# Refining a minibinder against a PAS domain protein

The target is a PAS domain-containing protein from Alphaproteobacteria.

Target sequence: MCPLRSGALRTVTRWWTRACDEKTLPSRHHIDLNEIRRVLDRVWLVEYVVEEEAYRYRLAGEHINATFGFSLRGKYLQDVIEPHMLPTVLHRFDHVLRGPGAVHATGRVYSRVDRHREGERLILPLADDERTPTHLFGVTDYWSSNVENTNALSPPEWMEENFLSLDEVRRWHEALAADPVR

Starting design, a 68-residue minibinder: QEITVEEFKKMPVDDQDEQLEANFVAQELLAEAKKKIGEDEDGEKEYKETKKEIKEFFKKKGVILLVD

The binder lays its second helix across the target. Binder Phe24 rests on target Leu40, Val43 and residues 59 to 61, while binder Asp17, Glu21 and Glu28 pair with target Arg28, Arg58 and Arg73, respectively. The first helix and both ends of the chain add contacts around target Leu33 and Arg37.

All structures here are computer models, and every effect on binding is predicted from them rather than measured. Each trial alters the working design, the best binder so far.

## Trial 1: Positions 8 and 20

Phenylalanine 8 to tyrosine and leucine 20 to lysine replace residues touching target Leu33 and Leu59, respectively. Compared with the working design, this binder shows a large loss of predicted affinity. No reliable pose emerges. Placing a charge against a leucine may be costly, though the substitutions are not tested separately.

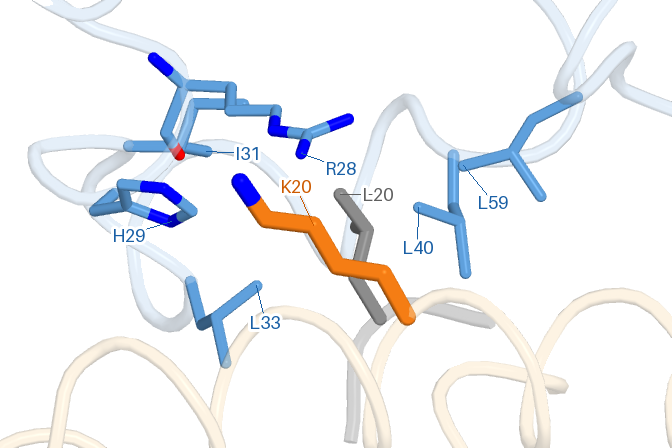
Leucine 20 to lysine, overlaid on the earlier pose near target Leu33 and Leu59, with the old side chain gray, the new one orange and target residues blue. Throughout, dashed lines are the polar contacts of just the one model drawn; the description keeps to bonds found in a majority of the models.

## Trial 2: Positions 8 and 27

Phenylalanine 8 to tyrosine returns with glutamine 27 to methionine. Gln27, on the second helix, touches target Asp41, Gly61 and Glu62, hydrogen-bonding to the backbone of the last. The sequence is predicted to bind about as tightly as before, and is not kept. Met27 trades the hydrogen bond for contact with target Leu40, while Tyr8 finds no lasting partner. Tolerance of tyrosine here casts suspicion on Lys20 in trial 1.

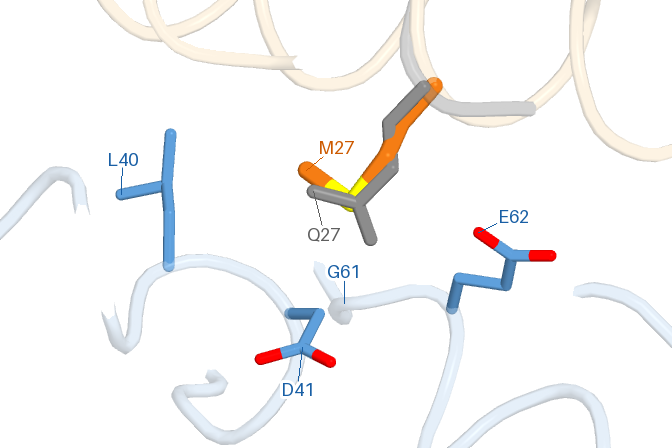
Glutamine 27 to methionine beside target Leu40, Asp41, Gly61 and Glu62.

## Trial 3: Positions 8 and 25

Phenylalanine 8 to glutamine alters the contact with target Leu33, and valine 25 to isoleucine enlarges a residue grazing target Arg73. The pair is computed to be roughly binding-neutral and is set aside. Gln8 hydrogen-bonds to the target backbone at Ile31 and Leu33, and Ile25 still only grazes the arginine. The new bonds may merely replace those made with water.

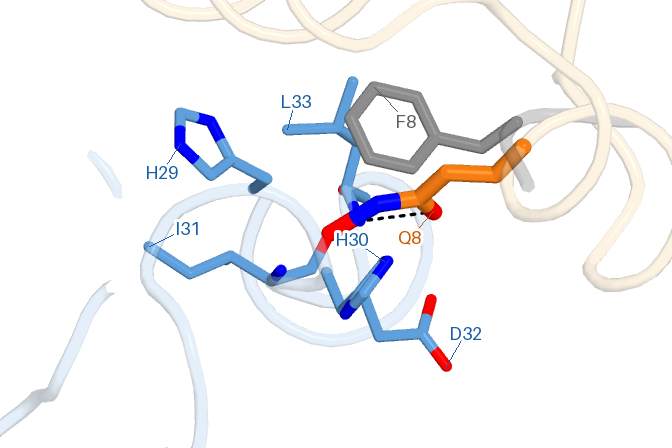
Phenylalanine 8 to glutamine near target Ile31, Asp32 and Leu33.

## Trial 4: Position 28

Glutamate 28 to aspartate shortens a second-helix residue that hydrogen-bonds to target Ser71 and forms a salt bridge with Arg73, close to the like-charged Glu62. The modelled interaction loses strength against the working design. The pose is uncertain, but aspartate may be too short to serve both partners.

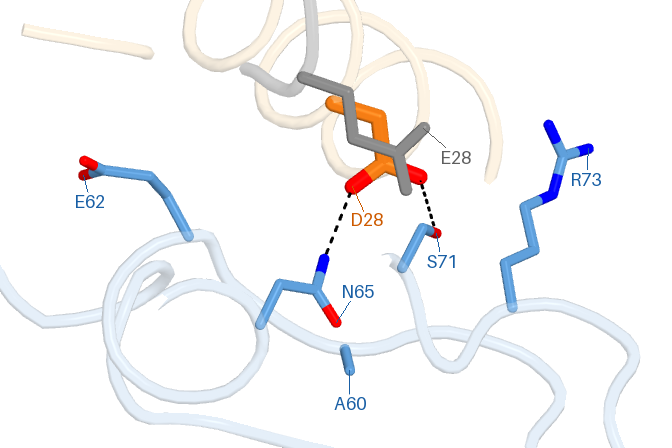
Glutamate 28 to aspartate near target Glu62, Ser71 and Arg73.

## Trial 5: Position 8

Phenylalanine 8 to lysine puts a charge where the ring meets target Leu33. The variant is predicted to bind much like the working design, which stays in place. Lys8 makes no steady contact, and binder Leu20 now touches target Leu33. The aromatic ring appears dispensable.

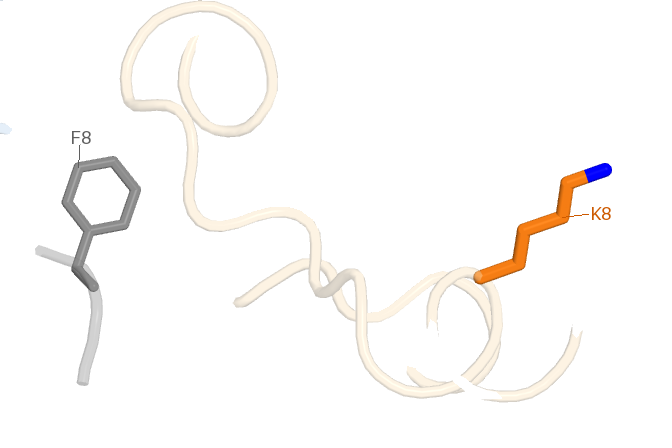
Phenylalanine 8 to lysine, with the old binder overlaid on the new pose and no target residue near enough to draw.

## Trial 6: Positions 20 and 24

Leucine 20 to proline and phenylalanine 24 to leucine change two residues that meet target Leu59, with Phe24 also covering the surrounding hydrophobic patch. With both included, the binder is expected to fall far short of the working design. It has no dependable pose. Proline can disrupt a helix and leucine offers less surface than phenylalanine, so either could be responsible.

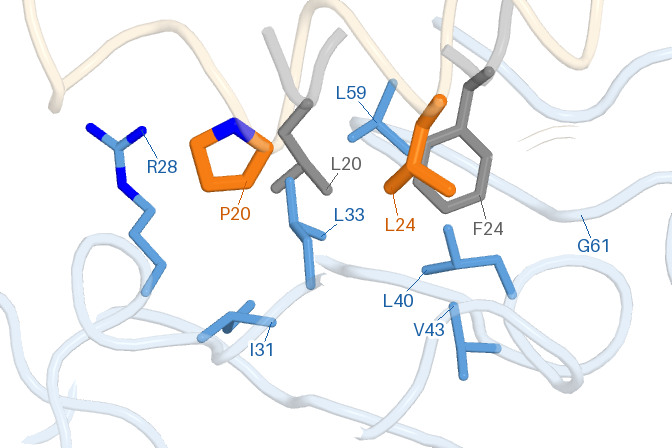
Leucine 20 to proline and phenylalanine 24 to leucine near target Leu33, Leu40, Val43 and Leu59.

## Trial 7: Positions 27 and 32

Glutamine 27 to methionine revisits the site beside target Asp41, Gly61 and Glu62. It comes with glutamate 32 to lysine, at a second-helix position with no regular partner. This binder shows a gain in predicted affinity and becomes the working design.

Met27 again reaches target Leu40, as does binder Leu66, while Lys32 stays free. Binder Leu20 and Val25 settle against target Leu33 and Arg73, and binder Phe8 and Val13 lose their contacts. Better hydrophobic packing or the shift in charge could help, but Met27 brought no gain alongside Tyr8, so neither substitution earns sole credit.

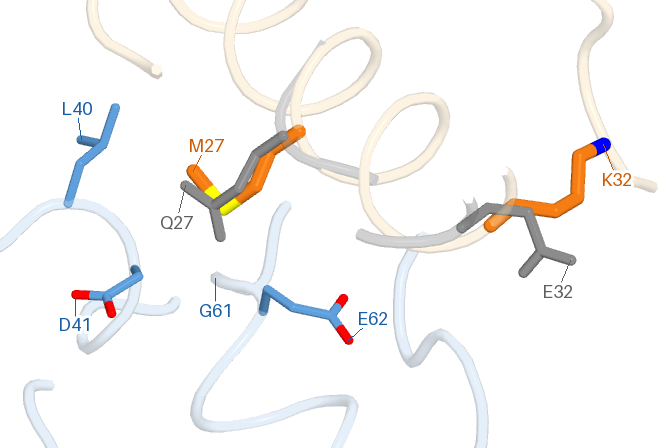
Glutamine 27 to methionine and glutamate 32 to lysine, with target Leu40, Asp41, Gly61 and Glu62.

## Trial 8: Positions 64 and 68

Isoleucine 64 to glutamate and aspartate 68 to asparagine alter two residues in the binder's tail, neither in steady contact with the target. The sequence is predicted to bind more tightly, and both are carried forward. Glu64 forms a salt bridge with target Arg37, while Asn68 remains unengaged. The charge pair is the likelier cause, although it is not tested alone.

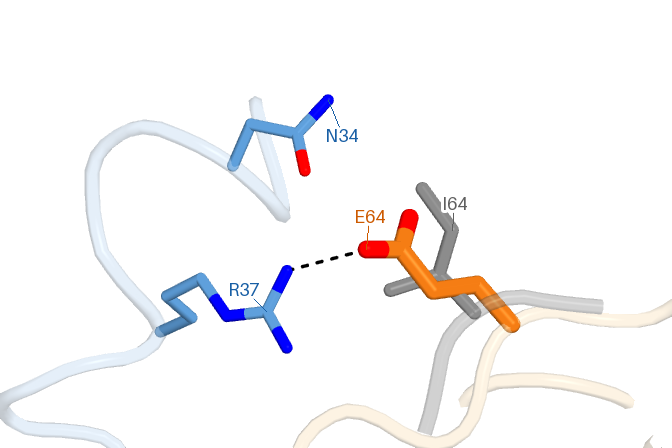
Isoleucine 64 to glutamate near target Asn34 and Arg37.

## Trial 9: Positions 24 and 66

Phenylalanine 24 to tryptophan enlarges the ring on the hydrophobic patch. Leucine 66 to asparagine replaces a tail residue lying against target Leu33, Arg37 and Leu40. Together they are a large computed loss for binding.

The pose shifts: Trp24 reaches target Phe137 but leaves Ala60 and Gly61, Asn66 makes only glancing contact, and binder Leu20 comes off target Leu59. The bulkier ring may displace the helix, and the polar tail residue probably covers the leucines poorly.

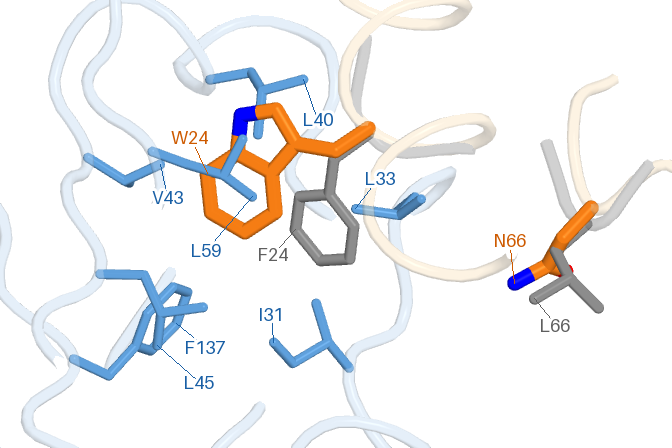
Phenylalanine 24 to tryptophan and leucine 66 to asparagine, with the old binder overlaid on the new pose near target Leu33, Leu40, Leu59 and Phe137.

## Trial 10: Positions 24 and 66

The same two packing residues change, now phenylalanine 24 to isoleucine and leucine 66 to glutamate. The modelled interaction is far weaker than the working design's. Ile24 retains only target Leu59 and Gly61. Glu66 forms a salt bridge with target Arg37 but leaves Leu33 and Leu40, and the charge pair apparently cannot offset the packing lost at both sites.

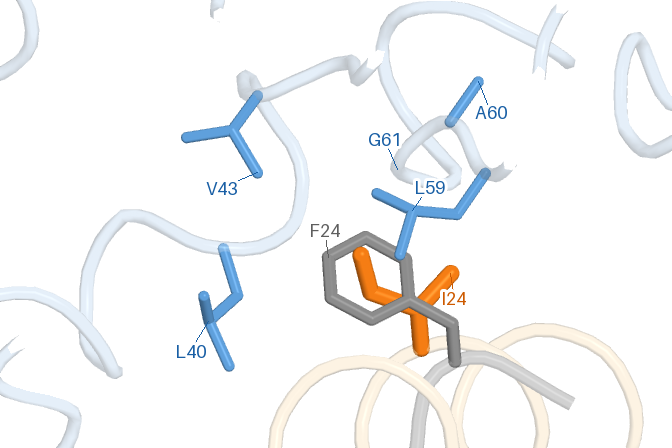
Phenylalanine 24 to isoleucine over target Leu40, Val43, Leu59, Ala60 and Gly61.

## Trial 11: Positions 17 and 27

Aspartate 17 to glutamate lengthens a residue that pairs with target Arg28 and hydrogen-bonds to His29. Methionine 27 to isoleucine replaces the side chain spanning target Leu40, Asp41, Gly61 and Glu62. The variant is predicted to be a much weaker binder. Glu17 keeps the salt bridge but loses the hydrogen bond, while the shorter, branched Ile27 only brushes target Glu62. Both sites seem sensitive to shape, though their shares are unknown.

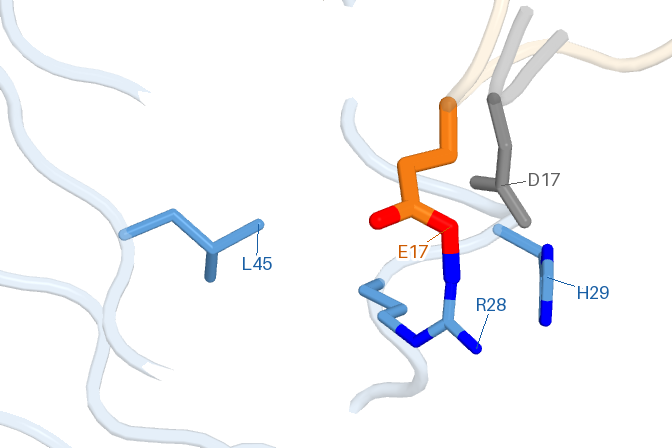
Aspartate 17 to glutamate beside target Arg28 and His29.

## Trial 12: Position 28

Glutamate 28 to aspartate is tried on the updated working design, where Glu28 still engages target Ser71 and Arg73. The binder is expected to underperform by a wide margin. Asp28 hydrogen-bonds to target Asn65 and Ser71 but loses Arg73, while lying near the negative Glu62. This supports the idea that glutamate's extra reach matters.

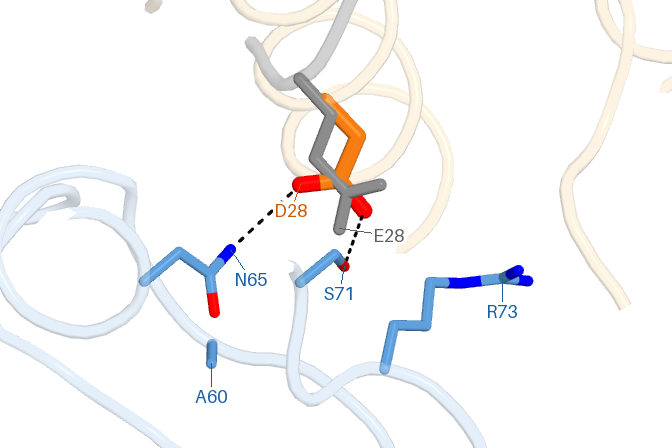
Glutamate 28 to aspartate among target Asn65, Ser71 and Arg73.

## Trial 13: Position 16

Glutamine 16 to asparagine shortens a second-helix residue that hydrogen-bonds to the target backbone at Arg28, His29 and Ile31 and touches His29 and Leu33. Predicted affinity rises, and this variant becomes the working design. Asn16 keeps the bonds to target His29 and Ile31 and the contact with Leu33, while binder Asp17 now also rests against His29. The contacts do not clearly explain the gain, though a shorter side chain may be easier to hold still.

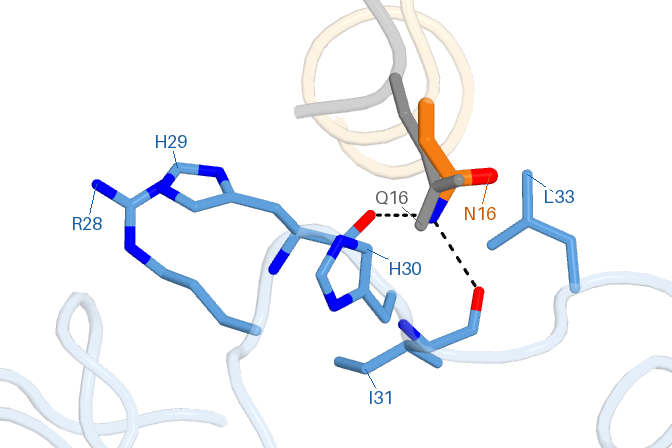
Glutamine 16 to asparagine beside target Arg28, His29, Ile31 and Leu33.

## Trial 14: Positions 24 and 28

Phenylalanine 24 to lysine replaces the ring on the hydrophobic patch, and glutamate 28 to phenylalanine replaces the partner of target Ser71 and Arg73. The sequence is predicted to bind far more loosely. No trustworthy pose is found. A charge on a nonpolar surface and a ring at a polar site are both plausible mismatches.

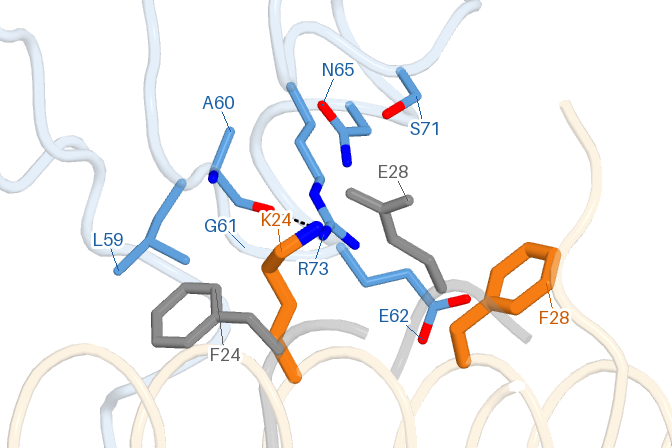
Phenylalanine 24 to lysine and glutamate 28 to phenylalanine near target Leu59, Gly61, Ser71 and Arg73.

## Trial 15: Position 17

Aspartate 17 to serine removes the charge from the residue engaging target Arg28 and His29. The substitution is a computed loss for binding and is not kept. Ser17 hydrogen-bonds to target Arg28 and still touches His29, but lacks both the salt bridge and the hydrogen bond to the histidine. Aspartate's advantage probably lies in making both.

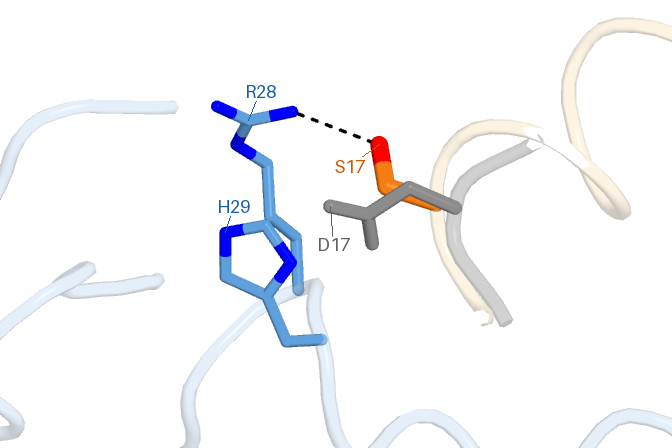
Aspartate 17 to serine beside target Arg28 and His29.

## The resulting design

The best design comes from trial 13 and carries Asn16, Met27, Lys32, Glu64 and Asn68. It is predicted to bind far better than the start, with a confidently modelled interface.

Final sequence: QEITVEEFKKMPVDDNDEQLEANFVAMELLAKAKKKIGEDEDGEKEYKETKKEIKEFFKKKGVELLVN

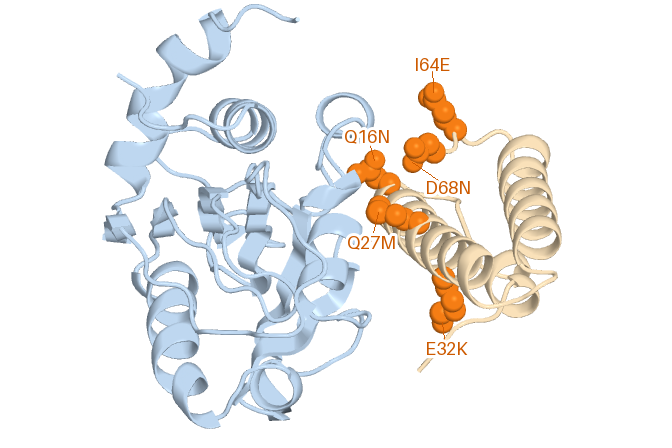
The final complex, with the target pale blue, the binder pale orange and side chains that differ from the start as orange spheres.

## What this target wants from a binder

The predictions favor a helix with a hydrophobic center: binder Phe24 on target Leu40, Val43 and residues 59 to 61, flanked by Leu20 and a long, flexible Met27, with Leu66 from the tail covering target Leu33 and Leu40. Every variant replacing Leu20, Phe24 or Leu66 fares much worse, though each carries a second substitution.

Around that center, they favor polar side chains of the right length: binder Asn16 for the target backbone at His29 and Ile31, Asp17 for target Arg28 and His29, Glu28 for target Ser71 and Arg73, and probably Glu64 for target Arg37. Binder position 8 is permissive.

The models argue against shortening binder Glu28 or neutralizing Asp17. More tentatively, they discourage resizing Phe24, putting a branched side chain at position 27, introducing proline into the contact helix, or placing charges on the hydrophobic center.